# An antibody Fv against ApaG

The target is the Co2+/Mg2+ efflux protein ApaG from a Marinimicrobia bacterium.

Target sequence: MKNNVIITVKSKYLADKSLPQKSYFLFSYKVNILNKRADSVRLISRYWNIIDGDGNNEDIYGPGVVGQQPWIKKNERFEYTSYCPLKTPIGKMGGAFQMTKDEIEFFDVPILHFELAANQELN

Starting Fv, numbered sequentially along each chain: VH: EVQLQQSGPELVKPGASVKISCKASGYTSKIGFLNWVKQSHGKSLEWIGDISPGSGKASYNQKFKARATLTVDKSSSTAYMELRSLTSEDSAVYYCVKYGEYRKSGNYKDVWGTGTTVTVSS VL: DIVMTQSPASLAVSLGQRATISCRASKSVTFVGKNLLHWYQQKPGQPPKLLIYLGSNLQSGVPVRFSGSGSGTDFTLNIHPVEEEDVATYYCQHRLYLTYTFGSGTKLEIK

Every structure and outcome here is a computed prediction, with no binding measurements behind it.

## CDR-H3, CDR-L1 and CDR-L3

Trial 1 pairs VH S105N with VL L98F, and predicted binding is essentially unchanged. In CDR-H3, N105 gives up serine's hydrogen bond to target E58. In CDR-L3, F98 keeps target I44 but trades E103 and F106 for S45 and Y61–P63. Gains and losses may cancel. The starting design remains the parent, the best design so far, on which each trial builds.

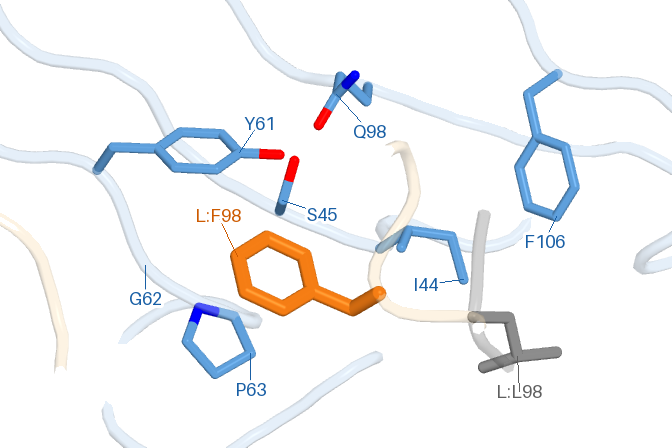
VL L98F near target I44, Y61 and F106, with the old side chain gray, the new one orange and target residues blue. Each close-up shows one of several predicted models, with close polar atoms joined by dashes; the text counts only contacts that most of the models share.

Trial 2, VH K104R with VL F31W, is predicted to be beneficial. VH R104 hydrogen-bonds to the target N57 backbone, which lysine only grazed. In CDR-L1, W31 keeps phenylalanine's contacts with target Y47, Y61 and Q98, exchanges A96 and F97 for S45 and R46, and hydrogen-bonds to D108. Tryptophan's ring NH offers a donor that phenylalanine lacks. Either swap could contribute, and both join the parent.

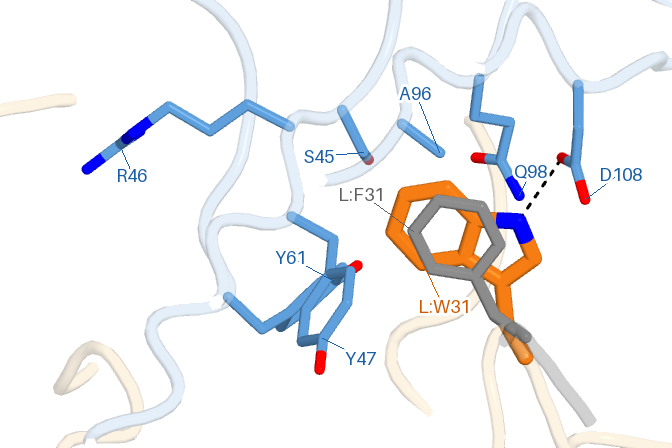
VL F31W among target S45, R46, Y47, Y61 and D108.

With VH R103M and VL W31H, trial 3 has reduced predicted binding. VH M103 still touches target I60 but cannot keep arginine's salt bridge to E58. VL H31 hydrogen-bonds to target Y61, Q98 and D108, yet its smaller ring leaves S45–Y47. The added bonds apparently fail to offset these losses.

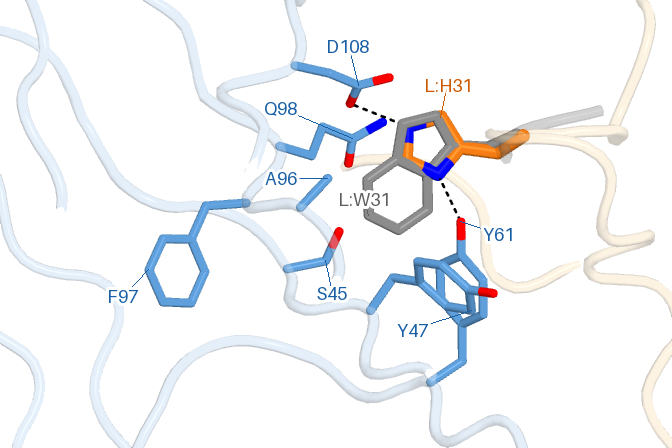
VL W31H with target Y47, Y61, Q98 and D108.

Trial 4 combines VL Y97H and Y100P and is predicted to be harmless. VL H97 keeps target F106 while losing Q98, and VL P100 drops a marginal contact with target P63. Neither lost contact seems essential, and the parent stays.

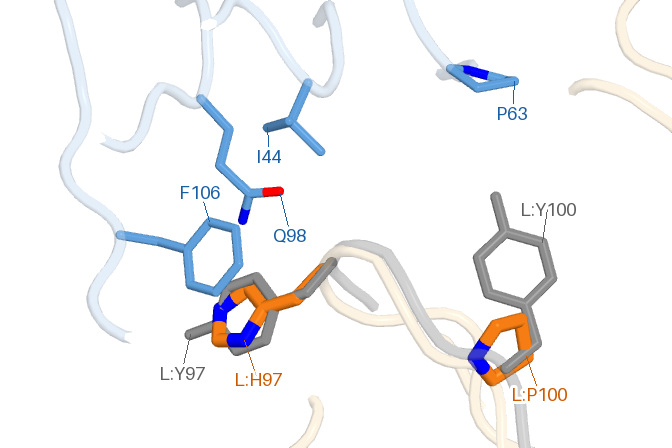
VL Y97H and Y100P with target I44, P63, Q98 and F106.

## Around target R46 and Y61

Trial 5 makes VH E101R and VL V32T, a pair predicted to be highly deleterious. VH E101 forms a salt bridge with target R46, whereas arginine puts positive charge beside positive charge. VL T32 retains valine's contact with target Y47 and adds hydrogen bonds to Y61, so repulsion at R46 is the likelier cause.

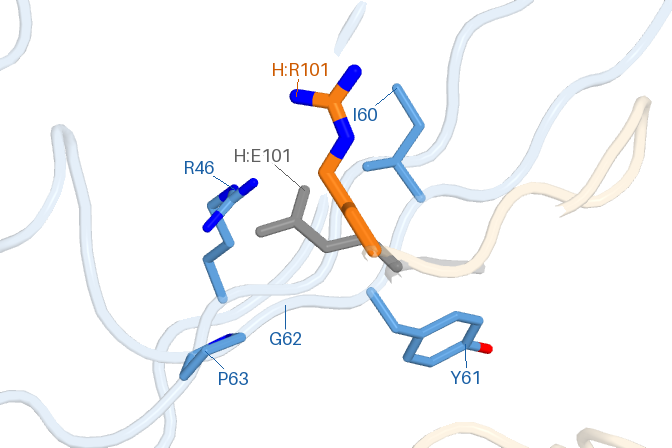
VH E101R beside target R46 and G62.

In trial 6, VH E101Q with VL Y97L, predicted binding is sharply reduced. The complex cannot be modelled reliably, so the new contacts are unknown. Glutamine resembles glutamate without its charge, hinting that target R46 needs an acidic partner, although VL L97 may share the blame.

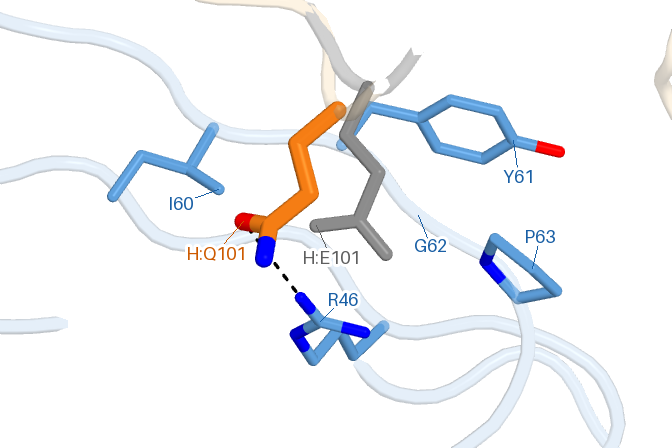
VH E101Q with target R46 and I60–P63.

VL W31R and Y97G, in trial 7, are predicted to be neutral. VL R31 gives up tryptophan's broad contact but forms a salt bridge with target D108 and a hydrogen bond to S45, which may compensate. VL G97, lacking a side chain, only brushes target Q98 and F106. The parent is retained.

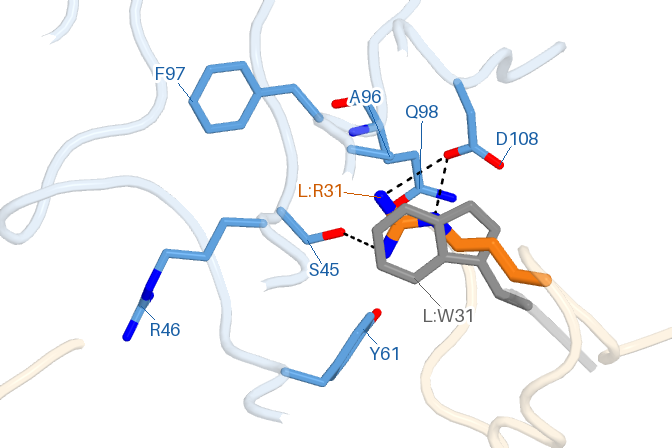
VL W31R with target S45, Y61, Q98 and D108.

Trial 8 brings VL K34R and L36F, and predicted binding is greatly improved. In CDR-L1, R34 leaves lysine's salt bridge with target D59 to rest against Y61, and F36 replaces leucine against the same tyrosine. VH Y102 also settles onto target Y61, and the VL V32 backbone hydrogen-bonds to it. Flat guanidinium and phenyl groups plausibly suit this aromatic ring, though their shares cannot be separated. Both swaps are carried forward.

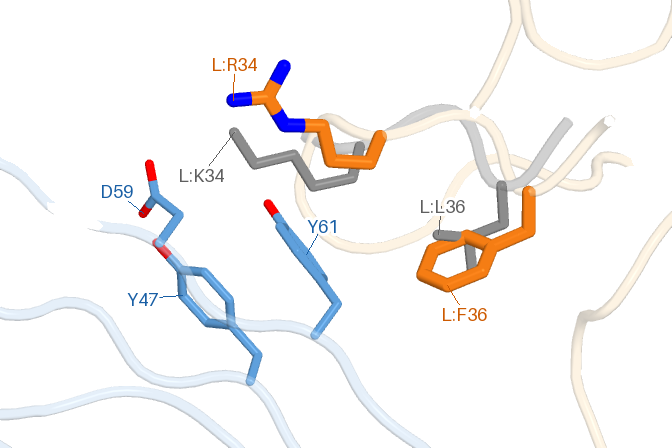
VL K34R and L36F with target Y47, D59 and Y61.

## The target strand from N57 to Y61

Trial 9, VH S105G with VL Y97M, is predicted to be very harmful. VH S105 bonds to target E58 through both side chain and backbone, and glycine keeps neither link. The backbones of VH Y102 and R104 also unpair from target Y61 and D59. VL M97 loses target Q98, but that loss was tolerated earlier, so a loosened CDR-H3 seems the better explanation.

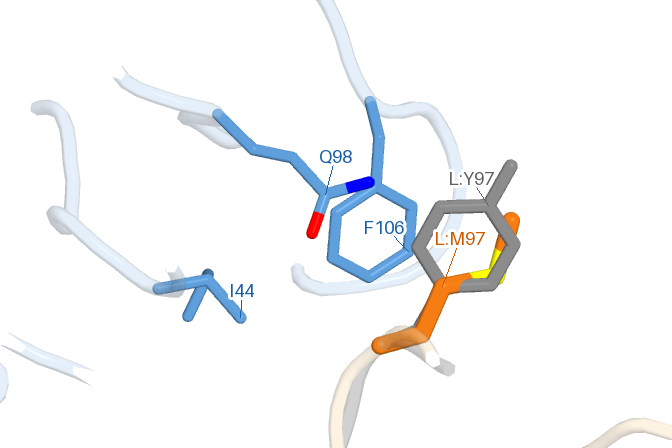
VL Y97M with target I44, Q98 and F106.

VH R104T and VL N35D make up trial 10, which is predicted to be helpful. VH T104 loses arginine's contact with target N57 but keeps E58 and the backbone pairing with D59, adding another hydrogen bond to that backbone. Threonine's short, hydroxyl-bearing side chain may suit this close approach. VL position 35 has no lasting target contact before or after, so contacts cannot explain any part it plays. Both swaps enter the parent.

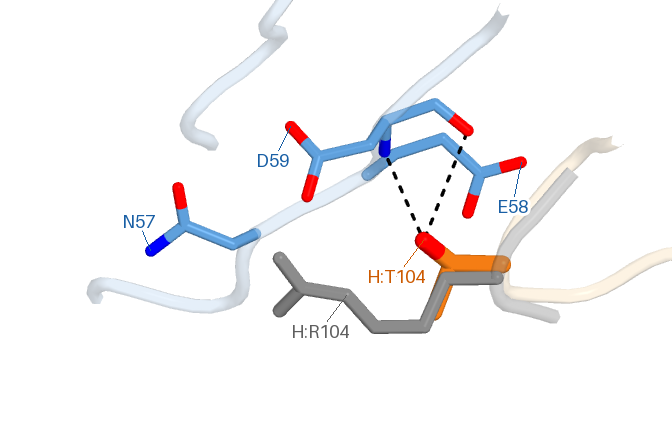
VH R104T alongside target N57, E58 and D59.

Trial 11 tests VH R103A with T104K, and predicted binding is reduced. VH A103 loses the salt bridge to target E58 and hardly reaches I60. VH K104 still touches target E58 but loses threonine's hydrogen bonds to D59. Both swaps plausibly weaken the hold on this strand.

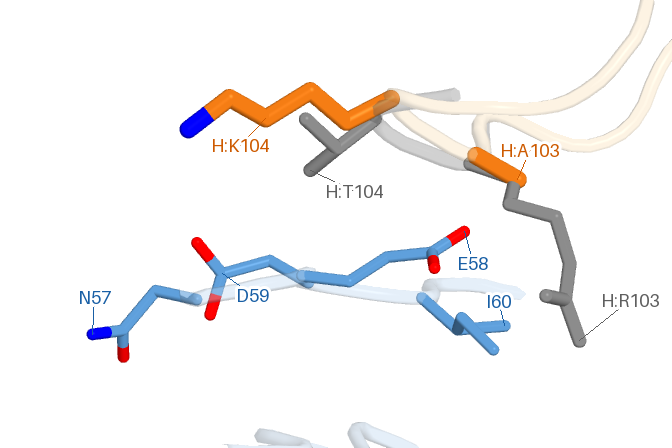
VH R103A and T104K along target N57–I60.

For trial 12, VH Y102R with VL W31L, the predicted effect is strongly deleterious. VH R102 loses tyrosine's packing and backbone pairing with target Y61. VL L31 keeps only target Q98 and D108, with no side-chain hydrogen bond. The whole Fv shifts, suggesting that one or both aromatic residues help position it.

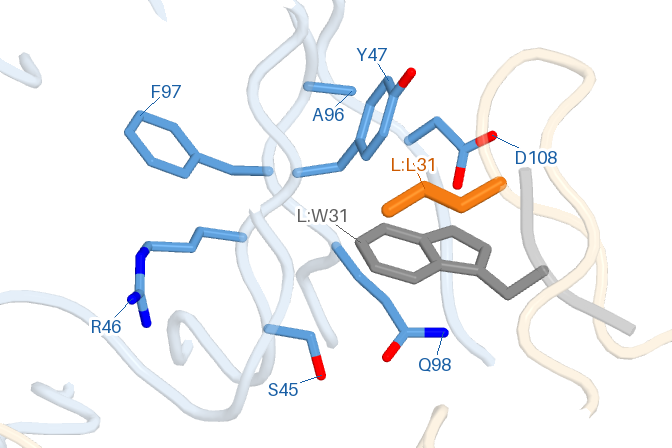
VL W31L with target S45–Y47, Q98 and D108.

## CDR-H1, CDR-H2 and their neighbours

Trial 13 introduces VH S59Y and VL Y97A, together predicted to be harmful. In CDR-H2, Y59 trades serine's hydrogen bond to target R42 for contact with E103. VL A97 keeps target F106 but loses Q98. Since an earlier parent tolerated glycine at VL 97, the lost R42 bond is the stronger suspect.

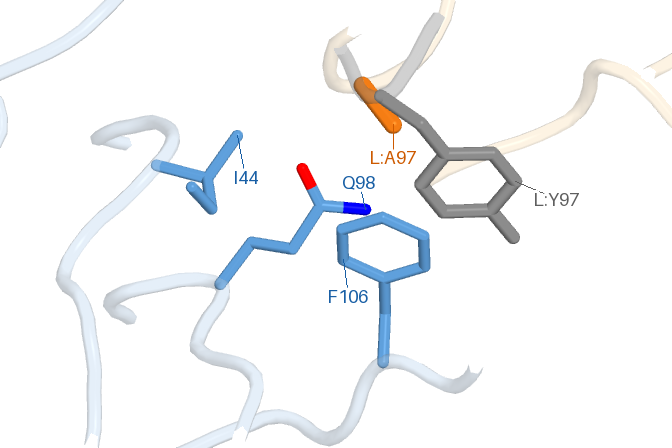
VL Y97A with target I44, Q98 and F106.

Trial 14 joins VH F33I to S59E, and predicted binding is much reduced. In CDR-H1, I33 keeps target P63 and Q69 but misses G67 and Q68, which the phenyl ring covered. VH E59 abandons target R42 and sits near the like-charged E103. Lost packing and repulsion probably both count.

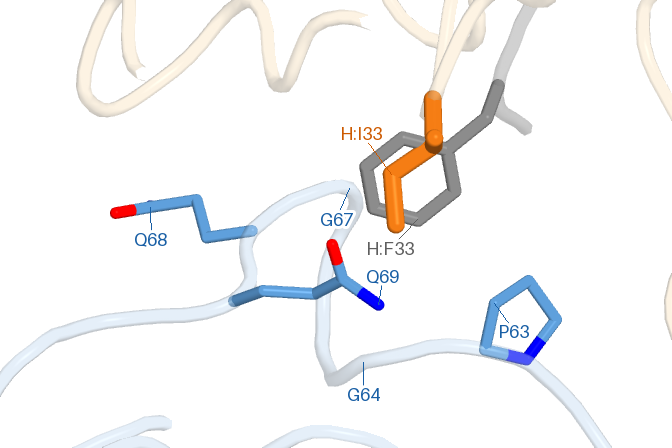
VH F33I beside target P63 and G67–Q69.

VH S55R and Y102H, in trial 15, are predicted to be markedly deleterious. VH R55, like serine, only skims target Q68, and VH H102 preserves both packing and backbone pairing with target Y61. Nearby, VH E101 slips from target G62 and P63, and VH T104 from target E58. The contacts do not readily explain so large a drop.

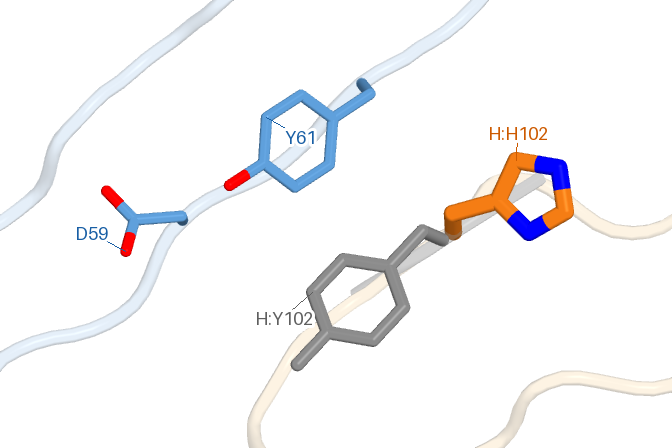
VH Y102H with target D59 and Y61.

In trial 16, VH R103Y with VL F36W, predicted binding is greatly reduced. VH Y103 keeps target I60 but loses the E58 salt bridge, and VH S105 loses its backbone bond to that glutamate. VL W36 still meets target Y61, though its bulk could matter. Every replacement of VH R103 removes the salt bridge and accompanies a predicted decline, albeit always with a second swap.

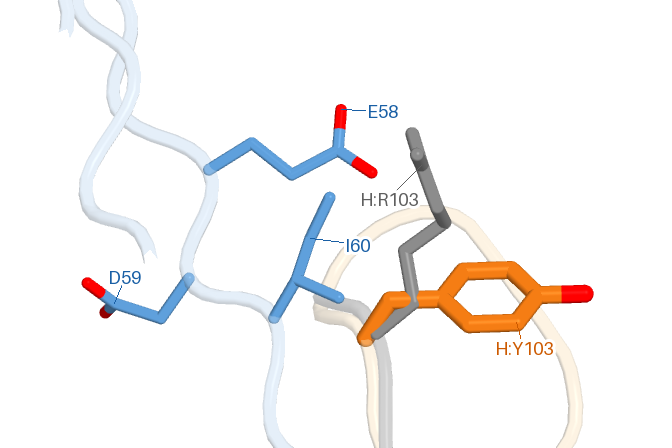
VH R103Y with target E58, D59 and I60.

## The resulting interface

The best design comes from trial 10 and carries VH K104T with VL F31W, K34R, N35D and L36F. Its predicted binding is greatly improved over the start, and its interface is modelled with confidence.

Final sequences: VH: EVQLQQSGPELVKPGASVKISCKASGYTSKIGFLNWVKQSHGKSLEWIGDISPGSGKASYNQKFKARATLTVDKSSSTAYMELRSLTSEDSAVYYCVKYGEYRTSGNYKDVWGTGTTVTVSS VL: DIVMTQSPASLAVSLGQRATISCRASKSVTWVGRDFLHWYQQKPGQPPKLLIYLGSNLQSGVPVRFSGSGSGTDFTLNIHPVEEEDVATYYCQHRLYLTYTFGSGTKLEIK

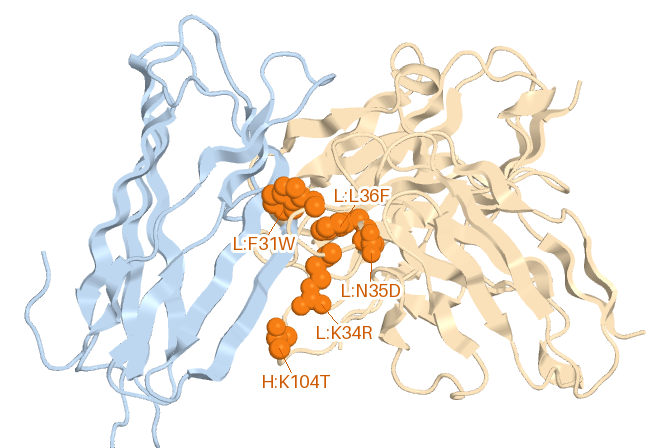
The whole final complex, with the target pale blue, the binder pale orange and side chains that differ from the start as orange spheres.

Because swaps came in pairs, preferences at single positions are inferences. The predictions favor opposite charges on the target's charged residues: VH E101 for R46, VH R103 for E58, and VL R34, which bridges to D59 in the final model. They also favor CDR-H3 lying along the target strand, with VH Y102 and T104 paired to its backbone and VH S105 bonded to target E58.

Target Y61 appears to want flat side chains around it, supplied by VH Y102 and VL W31, R34 and F36. Target D108 suits a hydrogen-bond donor at VL 31, either tryptophan or, on an earlier parent, arginine. The predictions further favor an aromatic VH 33 over the target's P63–Q69 stretch and a small polar VH 59 for target R42. VL 97, 98 and 100 look more tolerant in some combinations.

The predictions disfavor like charges beside target R46 or E103, uncharged replacements for VH E101 or R103, and swaps that pull CDR-H3 away from the target strand.